The target is a Zf-HC2 domain-containing protein from Bdellovibrionota: MANFTDLELLILEKESVTCADVDALTYEYVEGELSESIRGRLDTHICSCEYCQENLWAYRETISLARELRDELQPVPTRVKQNLRKALNERLGLSLPLGDS

The starting binder is a nanobody: QVQLAESGGGLVQAGGSLRLSCAASGRNFRIYDIGWFRQAPGKERDFVAGIIADRGNAYYADSVKGRFTITRDNYKNTLYLQMDSLKPEDTAVYYCKGFLRDDDLGKYVHVWGQGTLVTVSS

Structure prediction before any mutation:
């Protein structure tokens, strides 16, 4: 049954998309799980919103890196782990340990 | 440092056409999102058209759909706005705006051009 979630239905009915709407659907947007109509409405807002442009690119880079680590069967080199922790701290506001040396 | 420079503005009669250009200059940069905004006297700056580089799709404000076409020439690092069927309400200063990675600075930056005036007379 459900073609859209309750949030997606709300967005289809709204006059304009807000930053909060983009934030709420960031995962689905990055994963390509939105219908063309919902994505089009989000993209129209993103084209004119610096906050959303920055957040989506930061989120996309963080998710892409996390996926690479999950999909690997071999140990992750130390430098890659440090770079991931740095990216997560910077983009998500976490306090993961960065250094060793 | 990356700079954006608009050109192609001018005076045109209603129903006419203009083509604006936005040239990006600098070294070691990559453009992610880029678009056109406009500001009429006494009004806020409004979105006109944009391209999200991730997918390359163009998006337009409702007021310009079917009349304006945005394109990008990646070889020339130039963004174009073809404006057809111009109306007096299209009179504004048109700004190019980019969201890009400046690899020399190691940062994502937002860059605005200085603007080009378009006047549409009735």
């Amino acid at each position: 049954m459900a073609n859209f979630t309750d949030l997606e239905l709300l967005i289809l009915e709204k006059e304009s998309v807000t930053c909060a709407d983009v934030d709420a659907l960031t995962y689905e947007y990055v994963e390509g799980e939105l219908s063309e109509s919902i994505r089009g409405r989000l993209d129209t807002h993103i084209c004119s919103c610096e906050y959303c442009q920055e957040n989506l690119w930061a989120y996309r880079e963080t998710i892409s890196l996390a996926r690479e680590l999950r999909d690997e069967l071999q140990p992750v080199p130390t430098r890659v782990k440090q770079n991931l922790r740095k990216a997560l701290n910077e983009r998500l506001g976490l306090s993961l340990p960065l250094g060793d040396s | 440092q990356v700079q954006l420079a608009e050109s192609g503005g001018g005076l045109v009669q209603a129903g006419g056409s203009l083509r604006l250009s936005c040239a990006a200059s600098g070294r070691n940069f990559r453009i992610y999102d880029i678009g056109w905004f406009r500001q009429a006297p006494g009004k806020e700056r409004d979105f006109v058209a944009g391209i999200i580089a991730d997918r390359g799709n163009a998006y337009y404000a409702d007021s310009v759909k079917g009349r304006f076409t945005i394109t990008r020439d990646n070889y020339k690092n130039t963004l174009y706005l073809q404006m057809d069927s111009l109306k007096p309400e299209d009179t504004a200063v048109y700004y190019c705006k980019g969201f890009l990675r400046d690899d020399d600075l190691g940062k994502y930056v937002h860059v605005w051009g200085q603007g080009t005036l378009v006047t549409v007379s009735s």

The site is a helical surface of the target, including Tyr29, Arg39, Asp43, Cys47, Glu50, Gln53, Glu54, Trp57 and Arg60. Numbering runs sequentially along each chain, not by an antibody scheme. All structures and outcomes are computed, not measured in a lab. Each variant alters the binder and is compared with the incumbent, the best design so far.

Q: Keep, cut or indifferent: aspartate 54 to tyrosine with tyrosine 59 to histidine, both in CDR2?

A: Keep; predicted binding improves, making this the incumbent. Position 54 trades a salt bridge with target Arg60 for aromatic packing against target Tyr29, Val30, Trp57 and Arg60. Position 59 loses its hydrogen bond to target Asp43 but forms hydrogen bonds to target Thr44. Either change could be responsible.

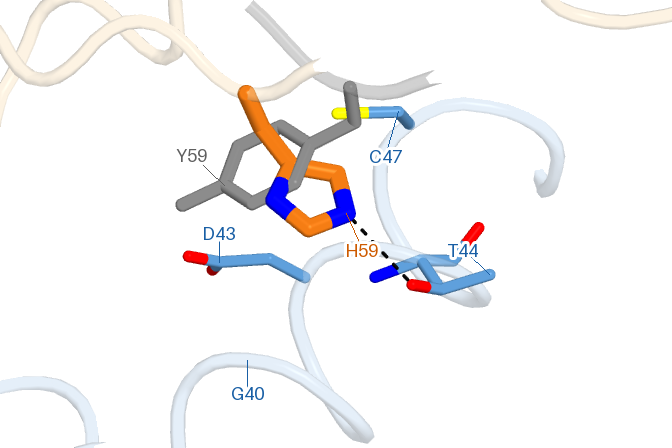
Tyrosine 59 (gray) to histidine (orange), beside target Gly40, Asp43, Thr44 and Cys47 (blue). The close-ups each come from a single predicted structure, whose polar contacts are dashed; a bond that most other predictions lack is treated as absent in the text.

Q: Would tyrosine 32 to methionine in CDR1, with isoleucine 52 to lysine in CDR2, bind better or worse?

A: Far worse, by prediction, with no reliable placement of the binder. Tyr32 lies against target Trp57, and Ile52 against target Ile46 and Cys47. Burying a charge in the latter nonpolar patch may be costly.

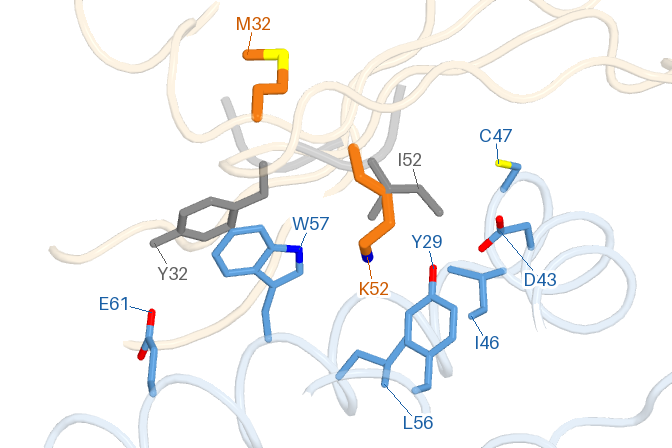
Lys52 and Met32 overlaid on the incumbent's pose, near target Ile46, Cys47 and Trp57.

Q: Does isoleucine 52 to valine, with tyrosine 108 to isoleucine in CDR3, destabilize the association?

A: Yes, the modelled association is less stable. The shorter Val52 only grazes target Ile46 and Cys47, and binder Tyr54 loses much of its packing. Ile108 settles against target Trp57, where tyrosine only brushed it, but this apparently cannot compensate.

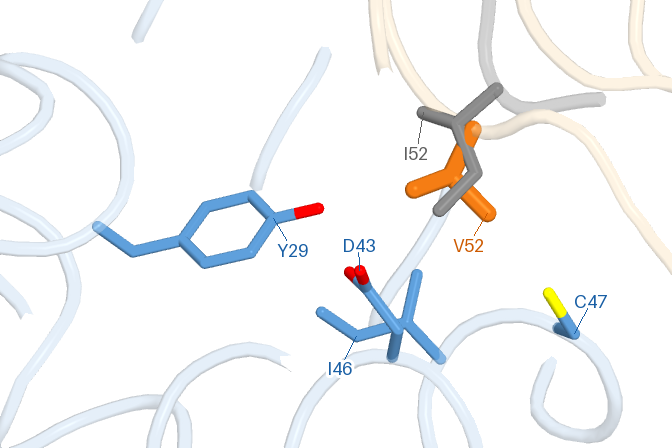
Isoleucine 52 to valine, with target Tyr29, Asp43, Ile46 and Cys47.

Q: What does tyrosine 32 to glutamate, with tyrosine 54 to glutamate, do to affinity?

A: It lowers predicted affinity sharply, and the binder's position becomes uncertain. Both rings rest against target Trp57, and carboxylates are probably poor replacements on that surface.

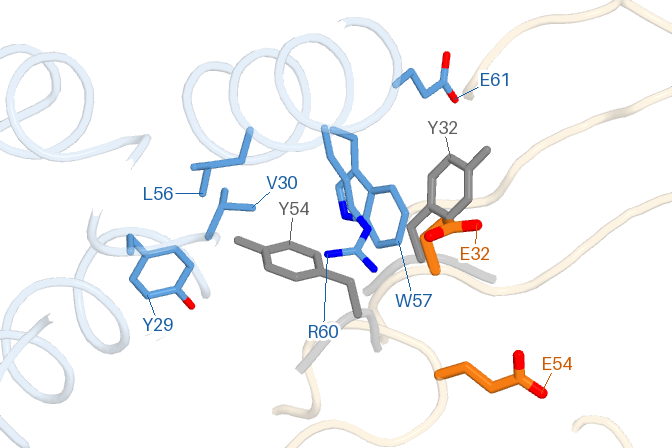
Glu32 and Glu54 overlaid on the incumbent's pose, near target Tyr29, Trp57 and Arg60.

Q: What is the call on tyrosine 54 to glutamate with histidine 59 to tyrosine?

A: Cut; predicted binding falls steeply, with no dependable pose. The ring at 54 goes, as does the histidine bonded to target Thr44. The starting design accommodates Tyr59, so suspicion falls on binder Glu54. Charge alone cannot explain it, since the start has aspartate there.

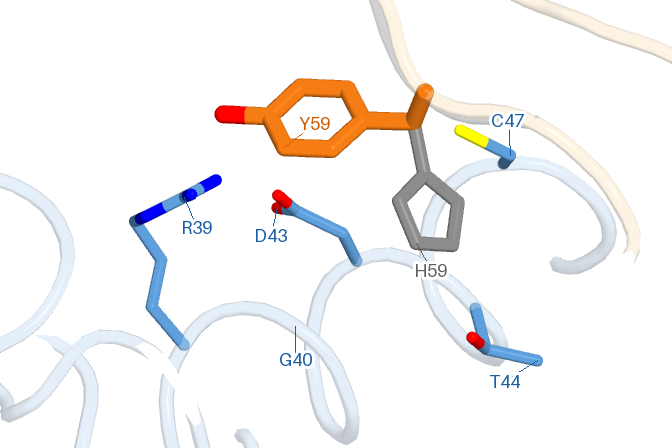
Histidine 59 to tyrosine, overlaid on the incumbent's pose near target Asp43, Thr44 and Cys47.

Q: Is aspartate 33 to asparagine in CDR1, with arginine 55 to isoleucine in CDR2, worth ordering?

A: No; expected binding drops. Asn33 still meets target Gln53 but lacks aspartate's hydrogen bond to target Trp57. Ile55 removes a positive charge near target Arg39, yet forfeits a hydrogen bond to the backbone of target Tyr29. The lost bonds may outweigh the relieved repulsion.

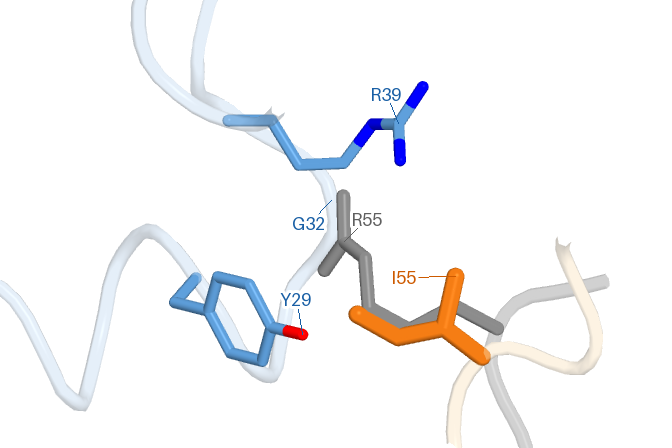
Arginine 55 to isoleucine, with target Tyr29, Gly32 and Arg39.

Q: Is the complex less stable with tyrosine 54 to arginine and arginine 55 to threonine?

A: Yes, much less in the prediction, which finds no convincing arrangement. Both original residues contact target Tyr29. Arg54 would also bring a positive charge toward target Arg60, a plausible source of repulsion.

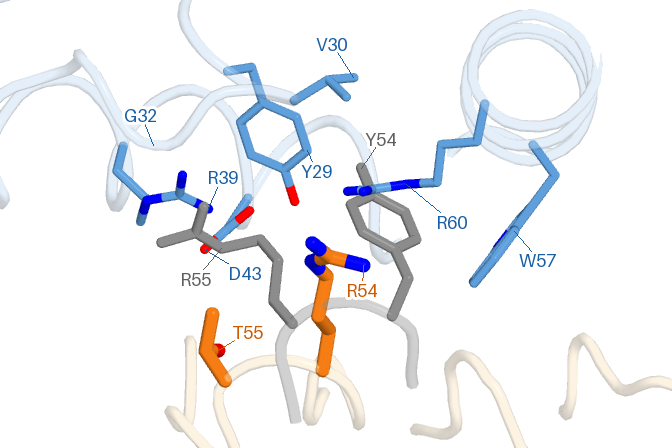
Tyrosine 54 to arginine and arginine 55 to threonine, near target Tyr29, Arg39 and Arg60.

Q: How does affinity respond to isoleucine 52 to tryptophan with tyrosine 54 to histidine?

A: Predicted affinity plunges, and the docking is unreliable. Tryptophan may be too bulky for isoleucine's place beside target Ile46 and Cys47, while histidine offers less surface than tyrosine to target Trp57 and Arg60.

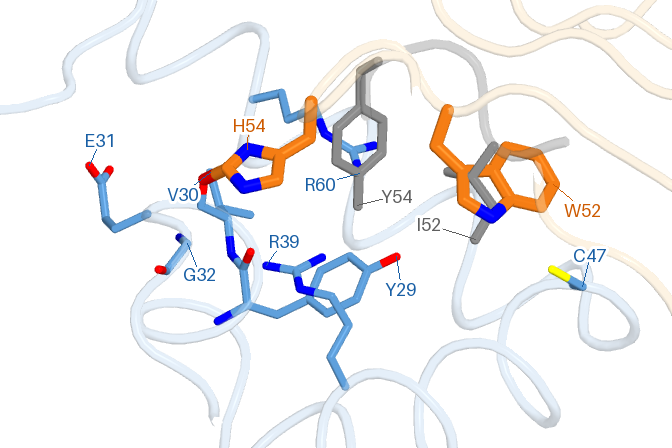
Isoleucine 52 to tryptophan and tyrosine 54 to histidine, near target Tyr29, Cys47 and Arg60.

Q: Keep, cut or indifferent: aspartate 33 to valine with asparagine 57 to aspartate in CDR2?

A: Keep; predicted binding improves greatly, giving a new incumbent. Val33 gives up the hydrogen bond to target Trp57 but nestles among target Cys47, Gln53 and Trp57. Binder Ile52 also reaches that tryptophan, and Tyr54 gains a hydrogen bond to target Arg60. Binder Asp57 sits near the like-charged target Asp43, whereas asparagine merely skims target Arg39. Better nonpolar packing is a likely explanation, though neither substitution is tested alone.

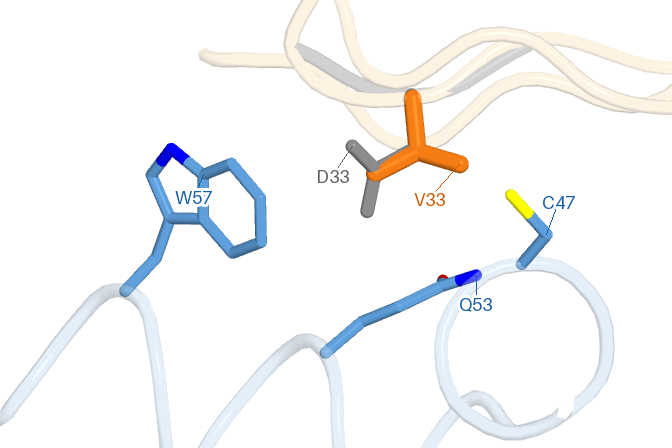
Aspartate 33 to valine, with the old binder overlaid on the new pose at target Cys47, Gln53 and Trp57.

Q: Would tyrosine 32 to serine, with histidine 110 to tyrosine in CDR3, bind better or worse?

A: Far worse, as computed, with no trustworthy pose. Serine is probably too short to cover target Trp57. His110 fits against target Glu50, Gln53 and Glu54, hydrogen bonding to the last, and a larger ring may disturb that fit.

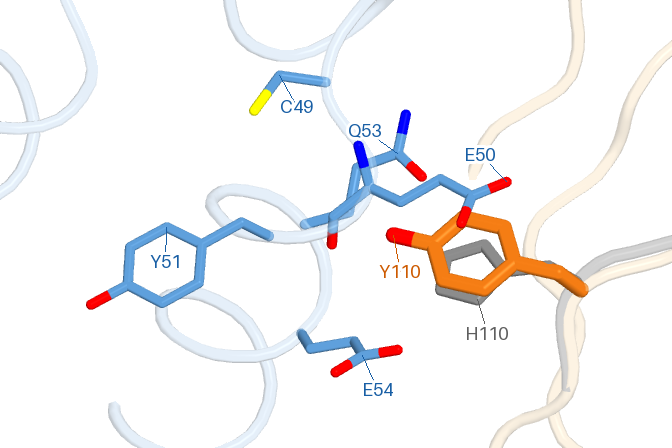
Histidine 110 to tyrosine, overlaid on the incumbent's pose near target Glu50, Gln53 and Glu54.

Q: Does histidine 59 to tyrosine, with arginine 101 to tyrosine in CDR3, weaken the association?

A: Yes, predicted stability declines. Tyr59 reproduces histidine's current contacts with target Asp43 and Cys47. Tyr101 avoids the like-charge encounter with target Arg91 but finds no lasting partner. Binder Val33, Ile52 and Tyr54 all lose contact with target Trp57, which may account for the decline.

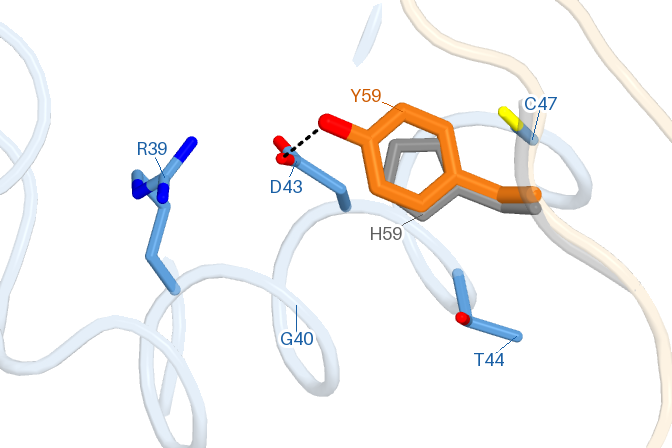
Histidine 59 to tyrosine, with target Arg39, Asp43, Thr44 and Cys47.

Q: What does arginine 30 to glutamate, with tyrosine 32 to lysine, both in CDR1, do to affinity?

A: It raises predicted affinity, and this variant takes over as incumbent. Binder position 30 has no steady target contact either way. Lys32 lies against target Trp57 as tyrosine does, an arrangement suited to its long, positively tipped chain. Binder Trp112 gains a hydrogen bond to target Glu50 and Tyr108 leans on target Glu61, while Tyr54 loses its bond to target Arg60. These contacts leave the cause unclear.

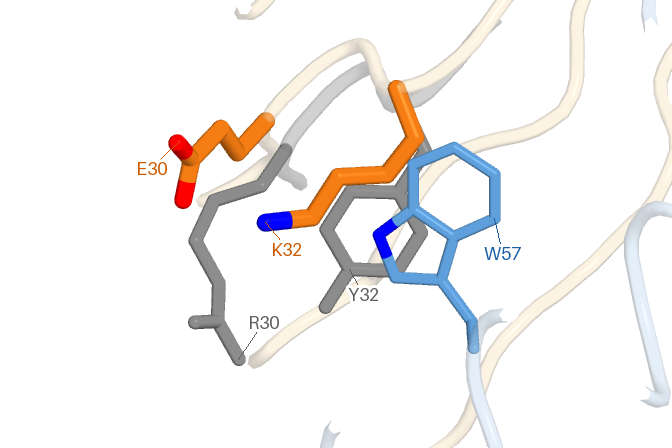
Tyrosine 32 to lysine and arginine 30 to glutamate, with target Trp57.

Q: What is the call on valine 33 to proline with phenylalanine 99 to leucine in CDR3?

A: Cut; modelled binding is much worse, and no firm pose emerges. Val33 and Phe99 both press against target Gln53 and Trp57. Proline may distort the backbone, and leucine lacks phenylalanine's broad, flat face.

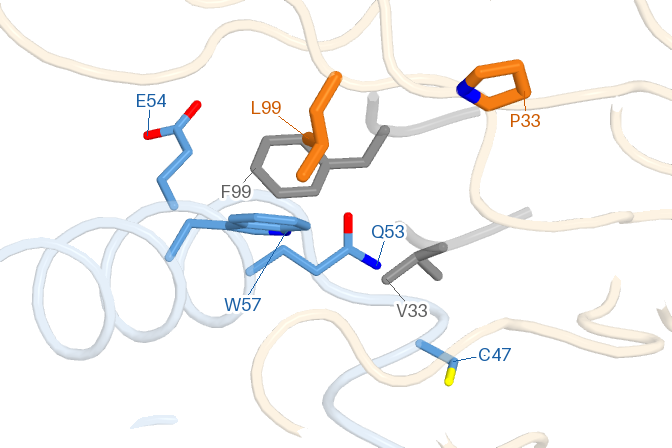
Valine 33 to proline and phenylalanine 99 to leucine, overlaid on the incumbent's pose near target Gln53 and Trp57.

Q: Is aspartate 57 to serine, with phenylalanine 99 to proline, worth ordering?

A: No; expected binding drops drastically, leaving the pose unresolved. Serine cannot maintain the salt bridge that binder Asp57 now makes with target Arg39. Proline removes the ring spanning target Gln53, Glu54 and Trp57. Either loss could matter.

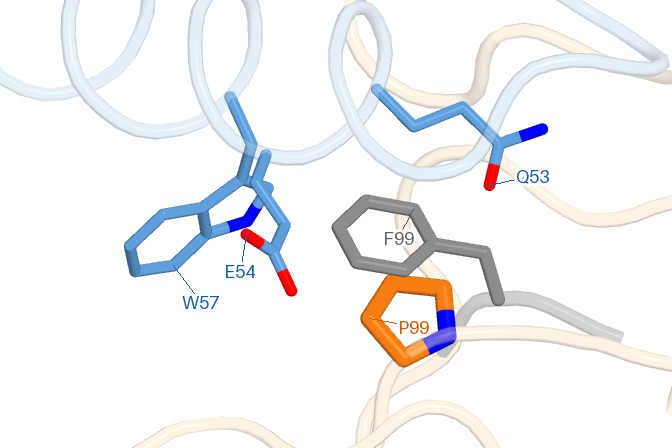
Phenylalanine 99 to proline, overlaid on the incumbent's pose near target Gln53, Glu54 and Trp57.

Q: Is the complex less stable with histidine 59 to leucine and arginine 101 to tryptophan?

A: Yes, computed stability falls. Leu59 retains contact with target Asp43 and Cys47 but loses target Thr44, which binder Phe47 now touches. Trp101 makes no persistent contact. Again, removing the positive charge near target Arg91 brings no evident benefit, although position 59 changes both times.

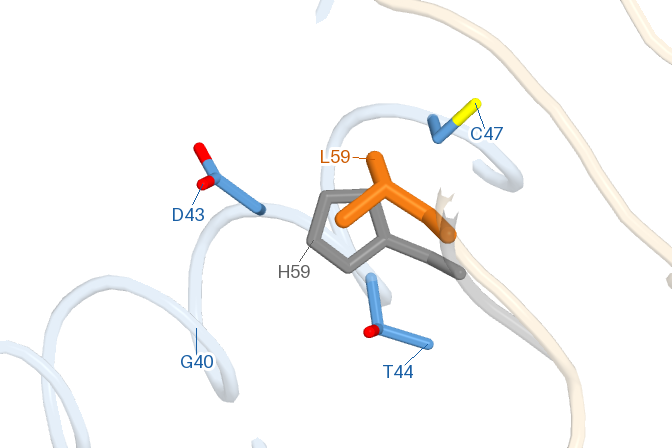
Histidine 59 to leucine, with target Gly40, Asp43, Thr44 and Cys47.

Q: How does affinity respond to lysine 32 to tyrosine with tyrosine 108 to asparagine?

A: Predicted affinity is about the same, so the incumbent stays. Either residue at 32 rests on target Trp57. Asn108 loses tyrosine's hydrogen bond to target Glu61 and hardly reaches it or Trp57. Those contacts may be dispensable, unless the substitutions offset each other.

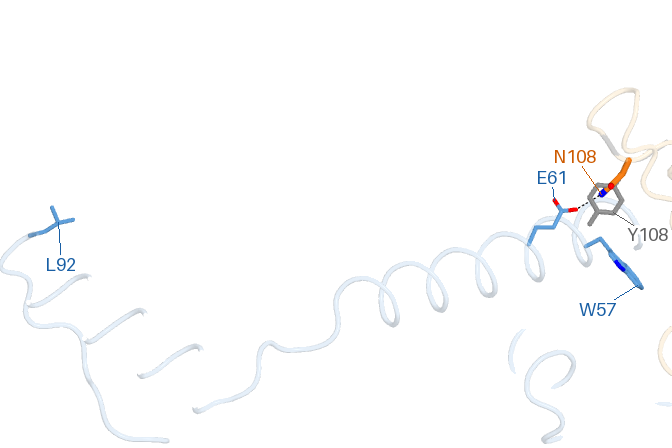
Tyrosine 108 to asparagine, with target Trp57, Glu61 and Leu92.

The best design overall carries Glu30, Lys32, Val33, Tyr54, Asp57 and His59. Its predicted binding is far better than the start's, with moderate confidence in the interface. Its sequence is: QVQLAESGGGLVQAGGSLRLSCAASGRNFEIKVIGWFRQAPGKERDFVAGIIAYRGDAHYADSVKGRFTITRDNYKNTLYLQMDSLKPEDTAVYYCKGFLRDDDLGKYVHVWGQGTLVTVSS

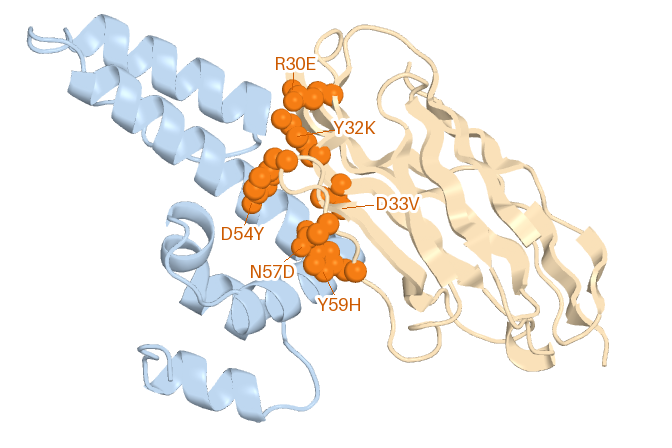
The final complex, with the target pale blue, the binder pale orange and side chains differing from the start as orange spheres.

The predictions favor a binder that surrounds target Trp57 with lysine or tyrosine at 32, valine at 33, tyrosine at 54 and phenylalanine at 99. Beside target Ile46 and Cys47, they favor isoleucine at 52 over smaller, bulkier or charged alternatives. Polar partners complete the modelled interface: binder Arg55 pairs with target Glu36 and Asp43, Asp57 with target Arg39, Lys97 with target Glu50, and His110 with target Glu54. Histidine is preferred at 59, while 108 appears more tolerant.

Because substitutions come in pairs, these preferences remain inferences. The predictions argue against charged replacements for Tyr54, proline at 33 or 99, and giving up packing around target Trp57. They give little reason to remove a like-charge pairing for its own sake.